The target is the periplasmic mercury ion-binding protein from Pseudomonadota.

Target sequence: MKNLILIMSMFISFGVTAAEKTVTLDVPGMFCPTCPITVKKSLINVDGVKDVKVSLKDKTAIVTYEDEAADVEDLTFATENSGYPSTVRK

Starting nanobody, numbered sequentially along the chain: DVQLQASGGGSVQAGGSLRLSCVASQNLSSNNPMGWYRQVPGSQRERVALIQNGRTRYAGSVEGRFTISRDNAKNSIYLQMNNLKPEDSAVYYCRATYGRKYWGQGTQVTVSS

This is the structural model for those sequences.
Amino acid sequence: MKNLILIMSMFISFGVTAAEKTVTLDVPGMFCPTCPITVKKSLINVDGVKDVKVSLKDKTAIVTYEDEAADVEDLTFATENSGYPSTVRK
Amino acid sequence: DVQLQASGGGSVQAGGSLRLSCVASQNLSSNNPMGWYRQVPGSQRERVALIQNGRTRYAGSVEGRFTISRDNAKNSIYLQMNNLKPEDSAVYYCRATYGRKYWGQGTQVTVSS
């Protein structure tokens, strides 16, 4: 049911079914031109992550993910494990 | 579907130790994150410890006292809880990620002063 892609609204109107969320992470340790590549790779490898946009200028990663598969702790854990501790921007 | 069975809770005096166990019904690899969370009634469930690919993270309130470990051959994680304090009293839940998040039913830990 939840994997059905219908033109109808039924598969997109499940109560607590999978929902995409977007969060911005502050990643202040990105000082080098290749740092964003490592940060992006660490995040895209997290189950449920759908998109990652990394900005060296802003020192941020904007992450789109499925709430059923990941939470924010998984995202910050992944960047920390790659050497780039991050925090959730509010 | 992954089923998680947590055990090892109980009552202990402050300063004591407990060891929690959580066994998964599926073969998980070290790449599948697992961890322990706890909840006191009326509060949000909070992360206590995470483990993935040999790396660990702890809540600041338990660092140095709690140790998470993993035995992939037994599809299990453990939480060694030393120097327990009354504020550690909670229901402890294990979690695993295997395509999505899965939770165990919880095990009660009660620390009396």
């Amino acid at each position: 049911m939840k994997n059905l892609i219908l033109i109808m609204s039924m598969f997109i109107s499940f109560g607590v079914t999978a929902a995409e969320k977007t969060v911005t992470l502050d990643v202040p340790g990105m000082f080098c031109p290749t740092c964003p590549i490592t940060v992006k790779k660490s995040l895209i490898n997290v189950d449920g992550v759908k998109d990652v946009k990394v900005s060296l200028k802003d020192k941020t990663a904007i992450v789109t993910y499925e709430d059923e598969a990941a939470d924010v702790e998984d995202l910050t854990f992944a960047t920390e494990n790659s050497g780039y501790p991050s925090t959730v921007r509010k | 579907d992954v089923q998680l069975q947590a055990s090892g809770g109980g009552s202990v005096q402050a300063g004591g130790s407990l060891r929690l166990s959580c066994v998964a019904s599926q073969n998980l690899s070290s790449n599948n994150p697992m961890g322990w969370y706890r909840q006191v009634p009326g509060s949000q469930r909070e992360r206590v410890a995470l483990i993935q690919n040999g790396r660990t993270r702890y809540a600041g309130s338990v660092e140095g006292r709690f140790t998470i470990s993993r035995d992939n051959a037994k599809n299990s994680i453990y939480l060694q809880m030393n120097n327990l304090k009354p504020e550690d009293s909670a229901v402890y839940y294990c979690r695993a990620t295997y395509g999505r998040k899965y939770w165990g039913q919880g095990t009660q830990v009660t620390v009396s002063s």

All structures and outcomes here are computed predictions about the interface, not measurements.

Problem: Would you expect R95E, in the binder's CDR3, to help it engage the target?

Solution: No, it is predicted to hinder engagement. R95 forms salt bridges with the target's D71 and D74, and the mutant cannot be placed reliably. Glutamate probably turns attraction to those aspartates into repulsion. The starting design remains the incumbent, the best so far.

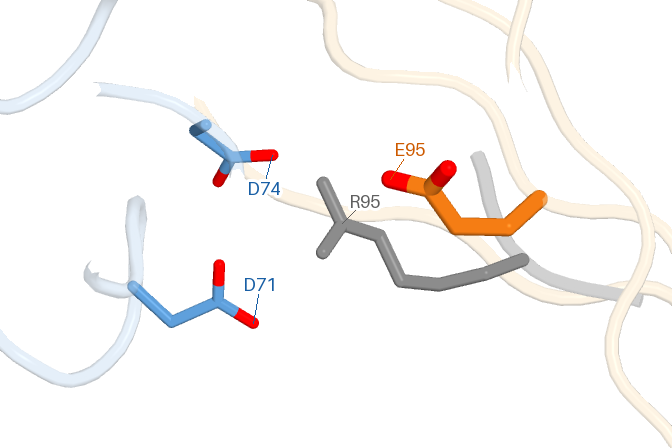
R95E beside target D71 and D74, with the old side chain gray, the new one orange and target residues blue. Each close-up shows one of several predicted models, with close polar atoms joined by dashes; the discussion ignores those that don't recur across predictions.

Problem: Can R55T, in CDR2, be regarded as beneficial?

Solution: No, it is predicted to be detrimental. R55 lies against the target's N81 and hydrogen-bonds to its backbone. With threonine the binding mode is uncertain, perhaps because the short side chain cannot reach that far. R55 stays.

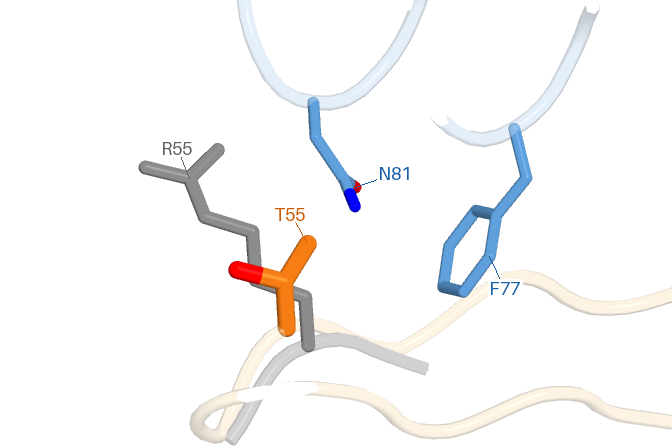
R55T with target F77 and N81.

Problem: Imagine a binder that differs from the incumbent only by Y98D, in CDR3. How would its affinity compare?

Solution: Its predicted affinity is higher, and it becomes the incumbent. Neither tyrosine nor aspartate makes a lasting contact with the target, but the binder's K101 gains packing and a salt bridge with target D71. The benefit may be indirect, through how the loop settles.

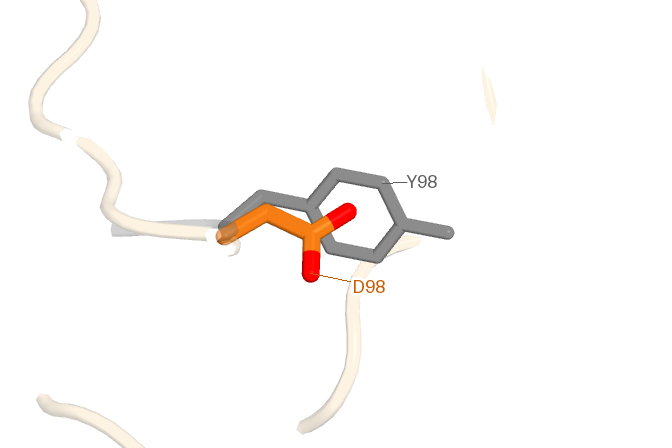
Y98D, with no target residue close enough to draw.

Problem: With R95N/K101N in CDR3, would the binder hold the target more firmly?

Solution: No, far less firmly in the prediction, so both mutations are dropped. R95 pairs with target D71 and D74, while K101 pairs with D71, lies along E68 to D71 and hydrogen-bonds to the backbone of D67 and E68. The double mutant finds no dependable orientation. Removing two positive charges from this acidic patch is a likely cause, though their shares cannot be separated.

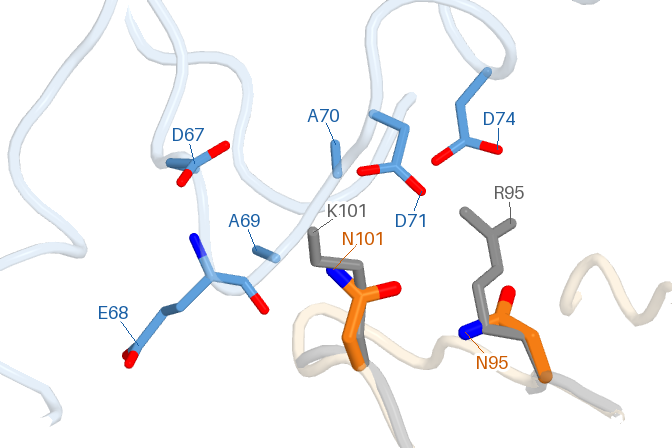
R95N/K101N overlaid on the incumbent's pose, with target D67 to D71 and D74.

Problem: Should P33Y, in CDR1, help the binder engage the target?

Solution: No, it should hinder engagement, and is not kept. Tyrosine rests on target D74 and F77 just as proline does, but the binder's R47 and R57 both lose their salt bridges to target E73. The larger ring may nudge the neighbouring interface out of register.

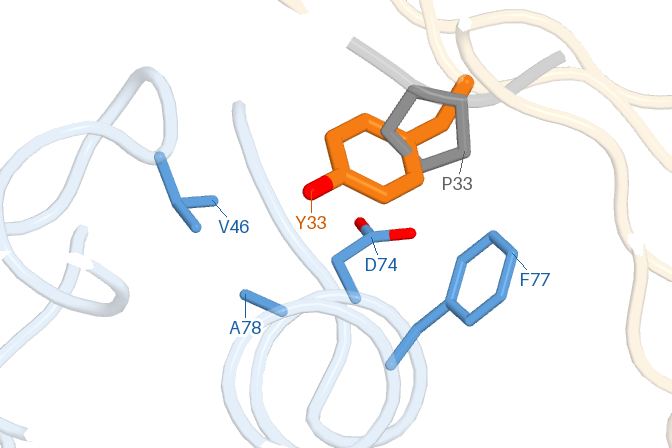
P33Y with target V46, D74, F77 and A78.

Problem: Is R55D/R57H, in CDR2, beneficial for engagement?

Solution: No, it is predicted to be highly detrimental. In the incumbent, R55 touches target N81. R57 forms salt bridges with E73 and E80, hydrogen-bonds to T76 and the backbone of E73 and T76, and packs against T76 and F77. The mutant has no trustworthy placement, plausibly because two positive charges give way to an acid and a mostly neutral ring beside an acidic helix. Both arginines stay.

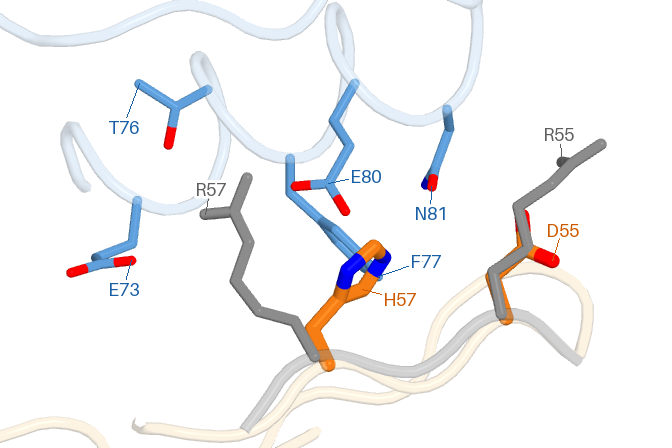
R55D/R57H overlaid on the incumbent's pose, with target E73, T76, F77, E80 and N81.

Problem: How would affinity compare if the only change were N32W, in CDR1?

Solution: Predicted affinity is much lower, and N32 stays. Asparagine sits against the target's loop residue D47, whereas tryptophan leaves the complex poorly defined. A bulky ring system may be a poor substitute for a small polar group beside this aspartate.

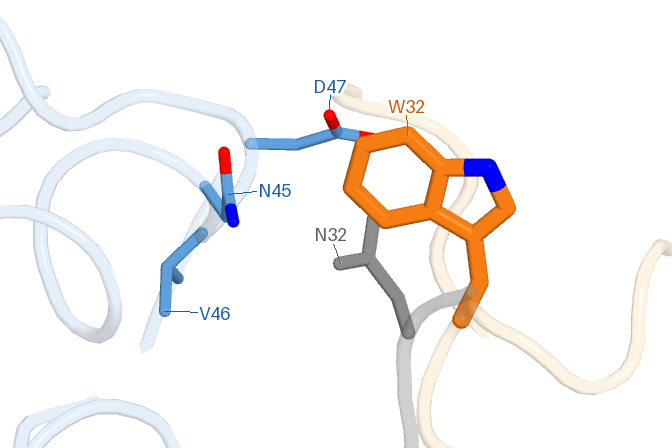
N32W overlaid on the incumbent's pose, with target N45, V46 and D47.

Problem: Would P33K give the binder a firmer hold?

Solution: No, the predicted hold is far weaker, so the incumbent stands. Proline contacts target D74 and F77, and with lysine no convincing arrangement emerges. Although D74 is acidic, a charged group may be costly to bury beside the F77 ring.

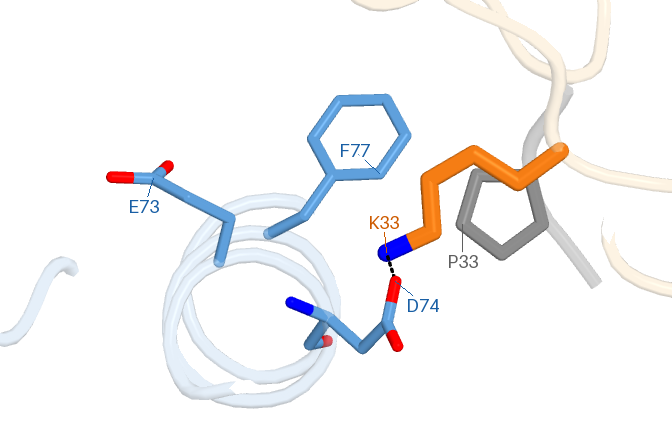
P33K with target E73, D74 and F77.

Problem: Would you expect R57H alone to help engagement?

Solution: No, it is expected to hinder it, and is discarded. Histidine packs against target F77 and E80 and hydrogen-bonds to E80, but lacks arginine's salt bridges and its bonds to E73 and T76. The binder's R47 also loses its salt bridge to E73. A new backbone hydrogen bond from binder G99 to target D47 apparently does not compensate.

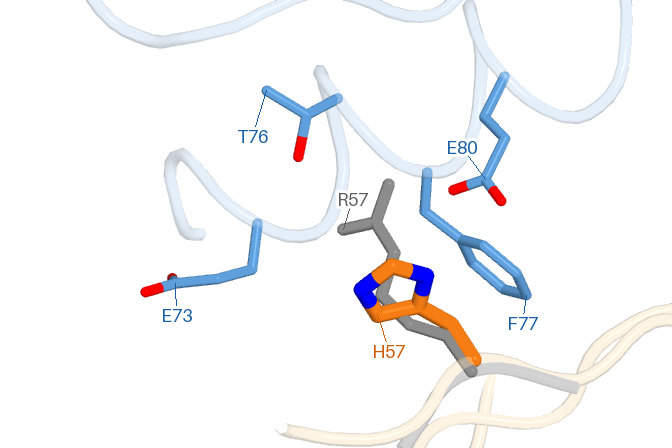
R57H with target E73, T76, F77 and E80.

Problem: Can R100I, in CDR3, be counted as beneficial?

Solution: No, it is computed to be detrimental, and R100 stays. Both side chains only graze target E68 and A69, yet the binder's R57 loses its salt bridge to E73. Local contacts explain little here, though a positive charge near the acidic loop may help even without close pairing.

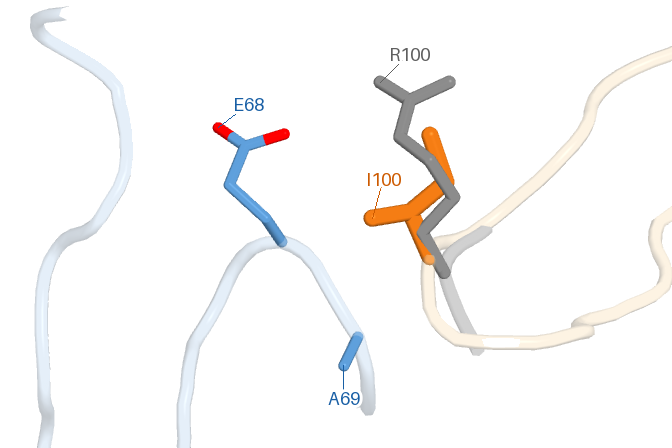
R100I with target E68 and A69.

Problem: Suppose the binder instead carries R100Y. How does its affinity compare with the incumbent's?

Solution: It is predicted to be much lower, and the mutation is dropped. Tyrosine makes fuller contact with target E68 than arginine does, while the binder's L50 loses contact with E73. Extra packing seems a poor exchange for the charge.

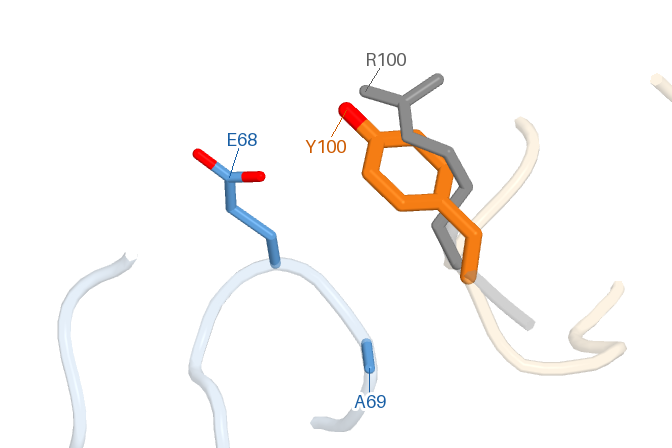
R100Y with target E68 and A69.

Problem: With R57Y, would the binder hold on more firmly?

Solution: No, far less firmly according to the model, so R57 stays. Its network with target E73, T76, F77 and E80 gives way to an unresolved binding mode. Tyrosine could in principle pack against F77, but cannot supply the charge and multiple hydrogen-bond donors that this helix seems to favor.

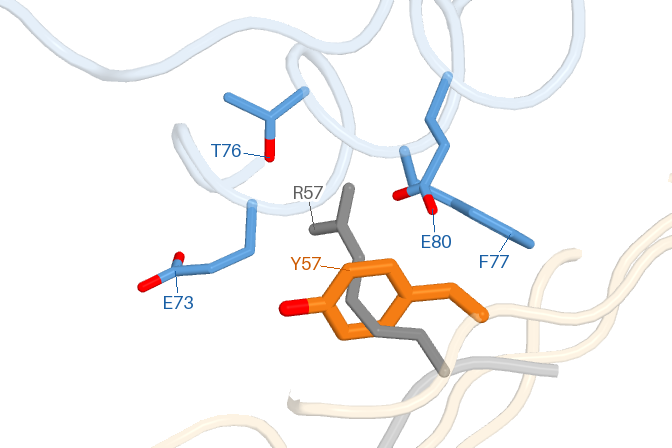
R57Y with target E73, T76, F77 and E80.

Problem: Would you expect N32Y to help the binder engage the target?

Solution: No, it should hinder engagement, and is not kept. Tyrosine touches target D47 as asparagine does, so the contacts do not explain the decline. Together with the larger penalty for tryptophan, it suggests that aromatic bulk is unwelcome here.

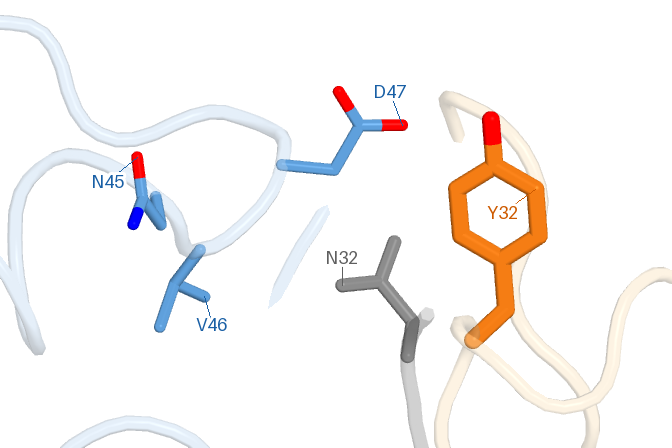
N32Y with target N45, V46 and D47.

Problem: Can K101Y be regarded as beneficial?

Solution: No, it is predicted to be severely detrimental, and K101 stays. Lysine runs along the target's D67 to D71 loop, bonding to its backbone and pairing with D71. The tyrosine variant cannot be positioned with confidence. A slender, flexible, positive side chain probably suits this loop better than a neutral ring.

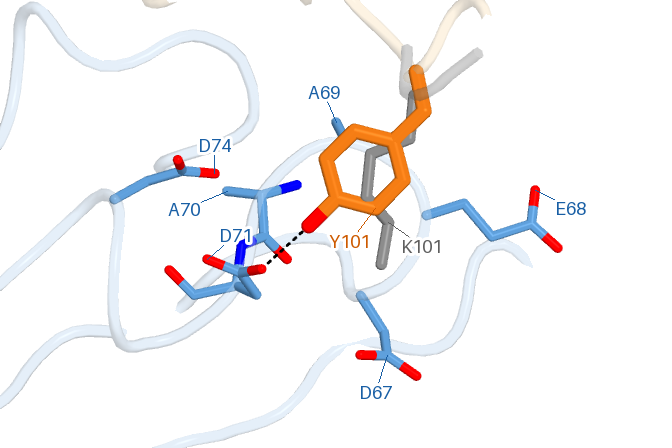
K101Y with target D67 to D71 and D74.

Problem: Imagine the incumbent with only R100W changed. How would its affinity compare?

Solution: Predicted affinity falls sharply, and the incumbent stands. Arginine merely brushes target E68 and A69, yet tryptophan leaves the docking uncertain. All three replacements remove the charge and the two aromatics fare worst, so both charge and shape may matter.

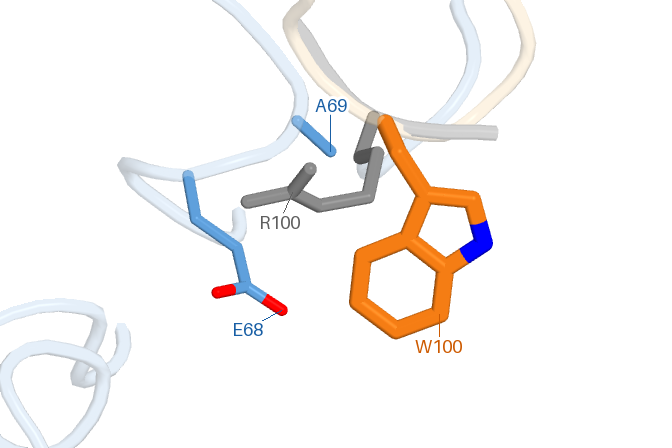
R100W overlaid on the incumbent's pose, with target E68 and A69.

Problem: With R55K/T97V, spanning CDR2 and CDR3, would the binder hold on more firmly?

Solution: Yes, more firmly in the prediction, and both mutations enter the incumbent. Lysine preserves a long, positive side chain against target N81. T97 only skims target A69, whereas valine packs against D47, and binder G99 gains a backbone hydrogen bond to D47. This may outweigh the loss of L50's packing and R57's salt bridge with target E73, but neither mutation can be credited alone.

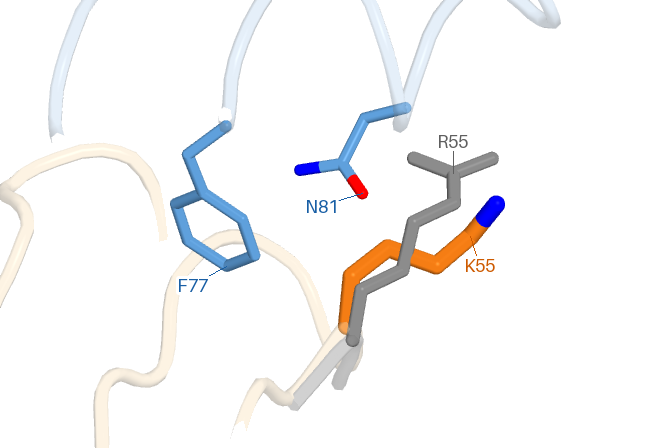
R55K with target F77 and N81.

Problem: Should G99I, in CDR3, help engagement?

Solution: No, it should hinder engagement greatly, so G99 stays. Glycine's backbone hydrogen bond to target D47 disappears, and isoleucine finds no stable contact. The binder shifts, and its K101 loses contact with target A70. The loop may need glycine's small size and backbone freedom to approach D47.

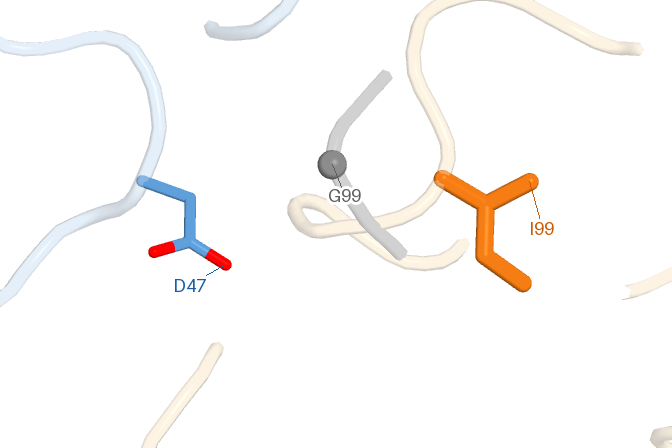
G99I with target D47.

Problem: Is P33L beneficial for engagement?

Solution: Yes, it is predicted to be beneficial, and joins the incumbent. By this stage proline no longer touches the target consistently, and leucine restores packing against target D74 and F77. Given the earlier results for tyrosine and lysine, the site seems to suit a medium-sized nonpolar side chain.

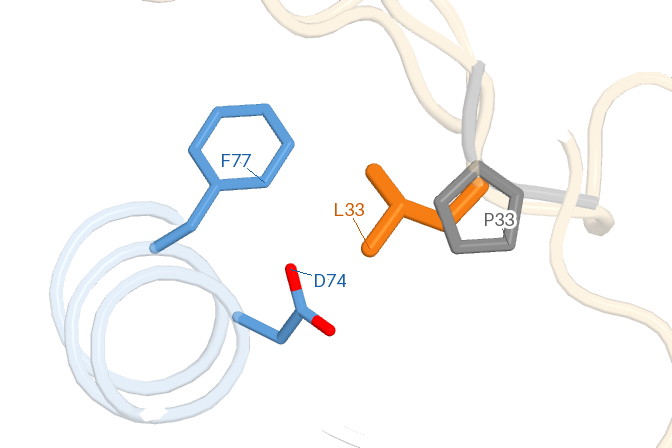
P33L with target D74 and F77.

Problem: How would a binder with R57K/V97F compare with the incumbent in affinity?

Solution: Its predicted affinity is far lower, and both mutations are dropped. R57 engages target E73, T76, F77 and E80, and V97 rests on D47, but the mutant has no well-defined pose. Lysine may fail to reproduce arginine's hydrogen bonds, or phenylalanine may crowd D47. The trial cannot distinguish these possibilities.

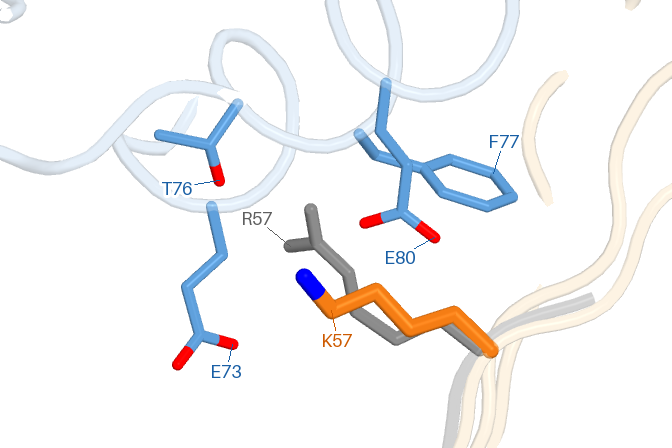
R57K overlaid on the incumbent's pose, with target E73, T76, F77 and E80.

The best design overall carries P33L/R55K/T97V/Y98D. It is predicted to engage the target far better than the start, with a confidently modelled interface.

Final sequence: DVQLQASGGGSVQAGGSLRLSCVASQNLSSNNLMGWYRQVPGSQRERVALIQNGKTRYAGSVEGRFTISRDNAKNSIYLQMNNLKPEDSAVYYCRAVDGRKYWGQGTQVTVSS

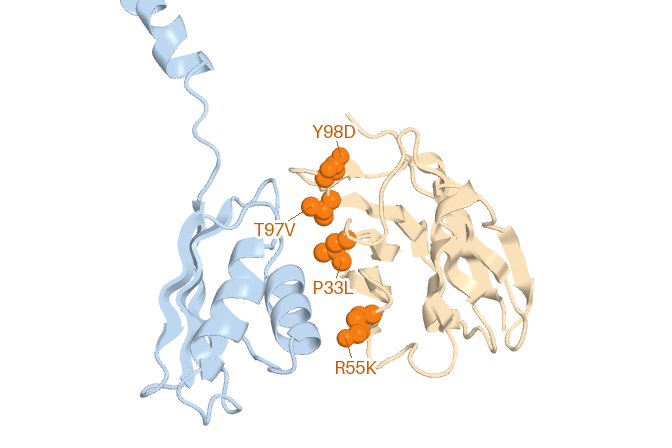
The final complex, with the target pale blue, the binder pale orange and the mutated side chains as orange spheres.

The predictions favor a binder that meets this acidic surface with well-placed positive side chains. Binder R95 pairs with target D71 and D74, K101 follows the D67 to D71 loop, framework R47 pairs with E73, and R57 pairs with E80 while hydrogen-bonding to E73 and T76. A long basic residue at binder position 55 suits target N81, and arginine is preferred at 100 despite its slight contact.

Around those charges, the predictions favor modest nonpolar packing: binder L33 and L50 against target F77, and V97 against D47, with G99 bringing the backbone close. Aspartate is favored over tyrosine at binder position 98, even though it ends up near the like charge of target D47. They disfavor removing the binder's interface positive charges, putting lysine at 33, replacing G99 with a bulky residue, and placing aromatic rings at 32, 33, 57, 100 or 101.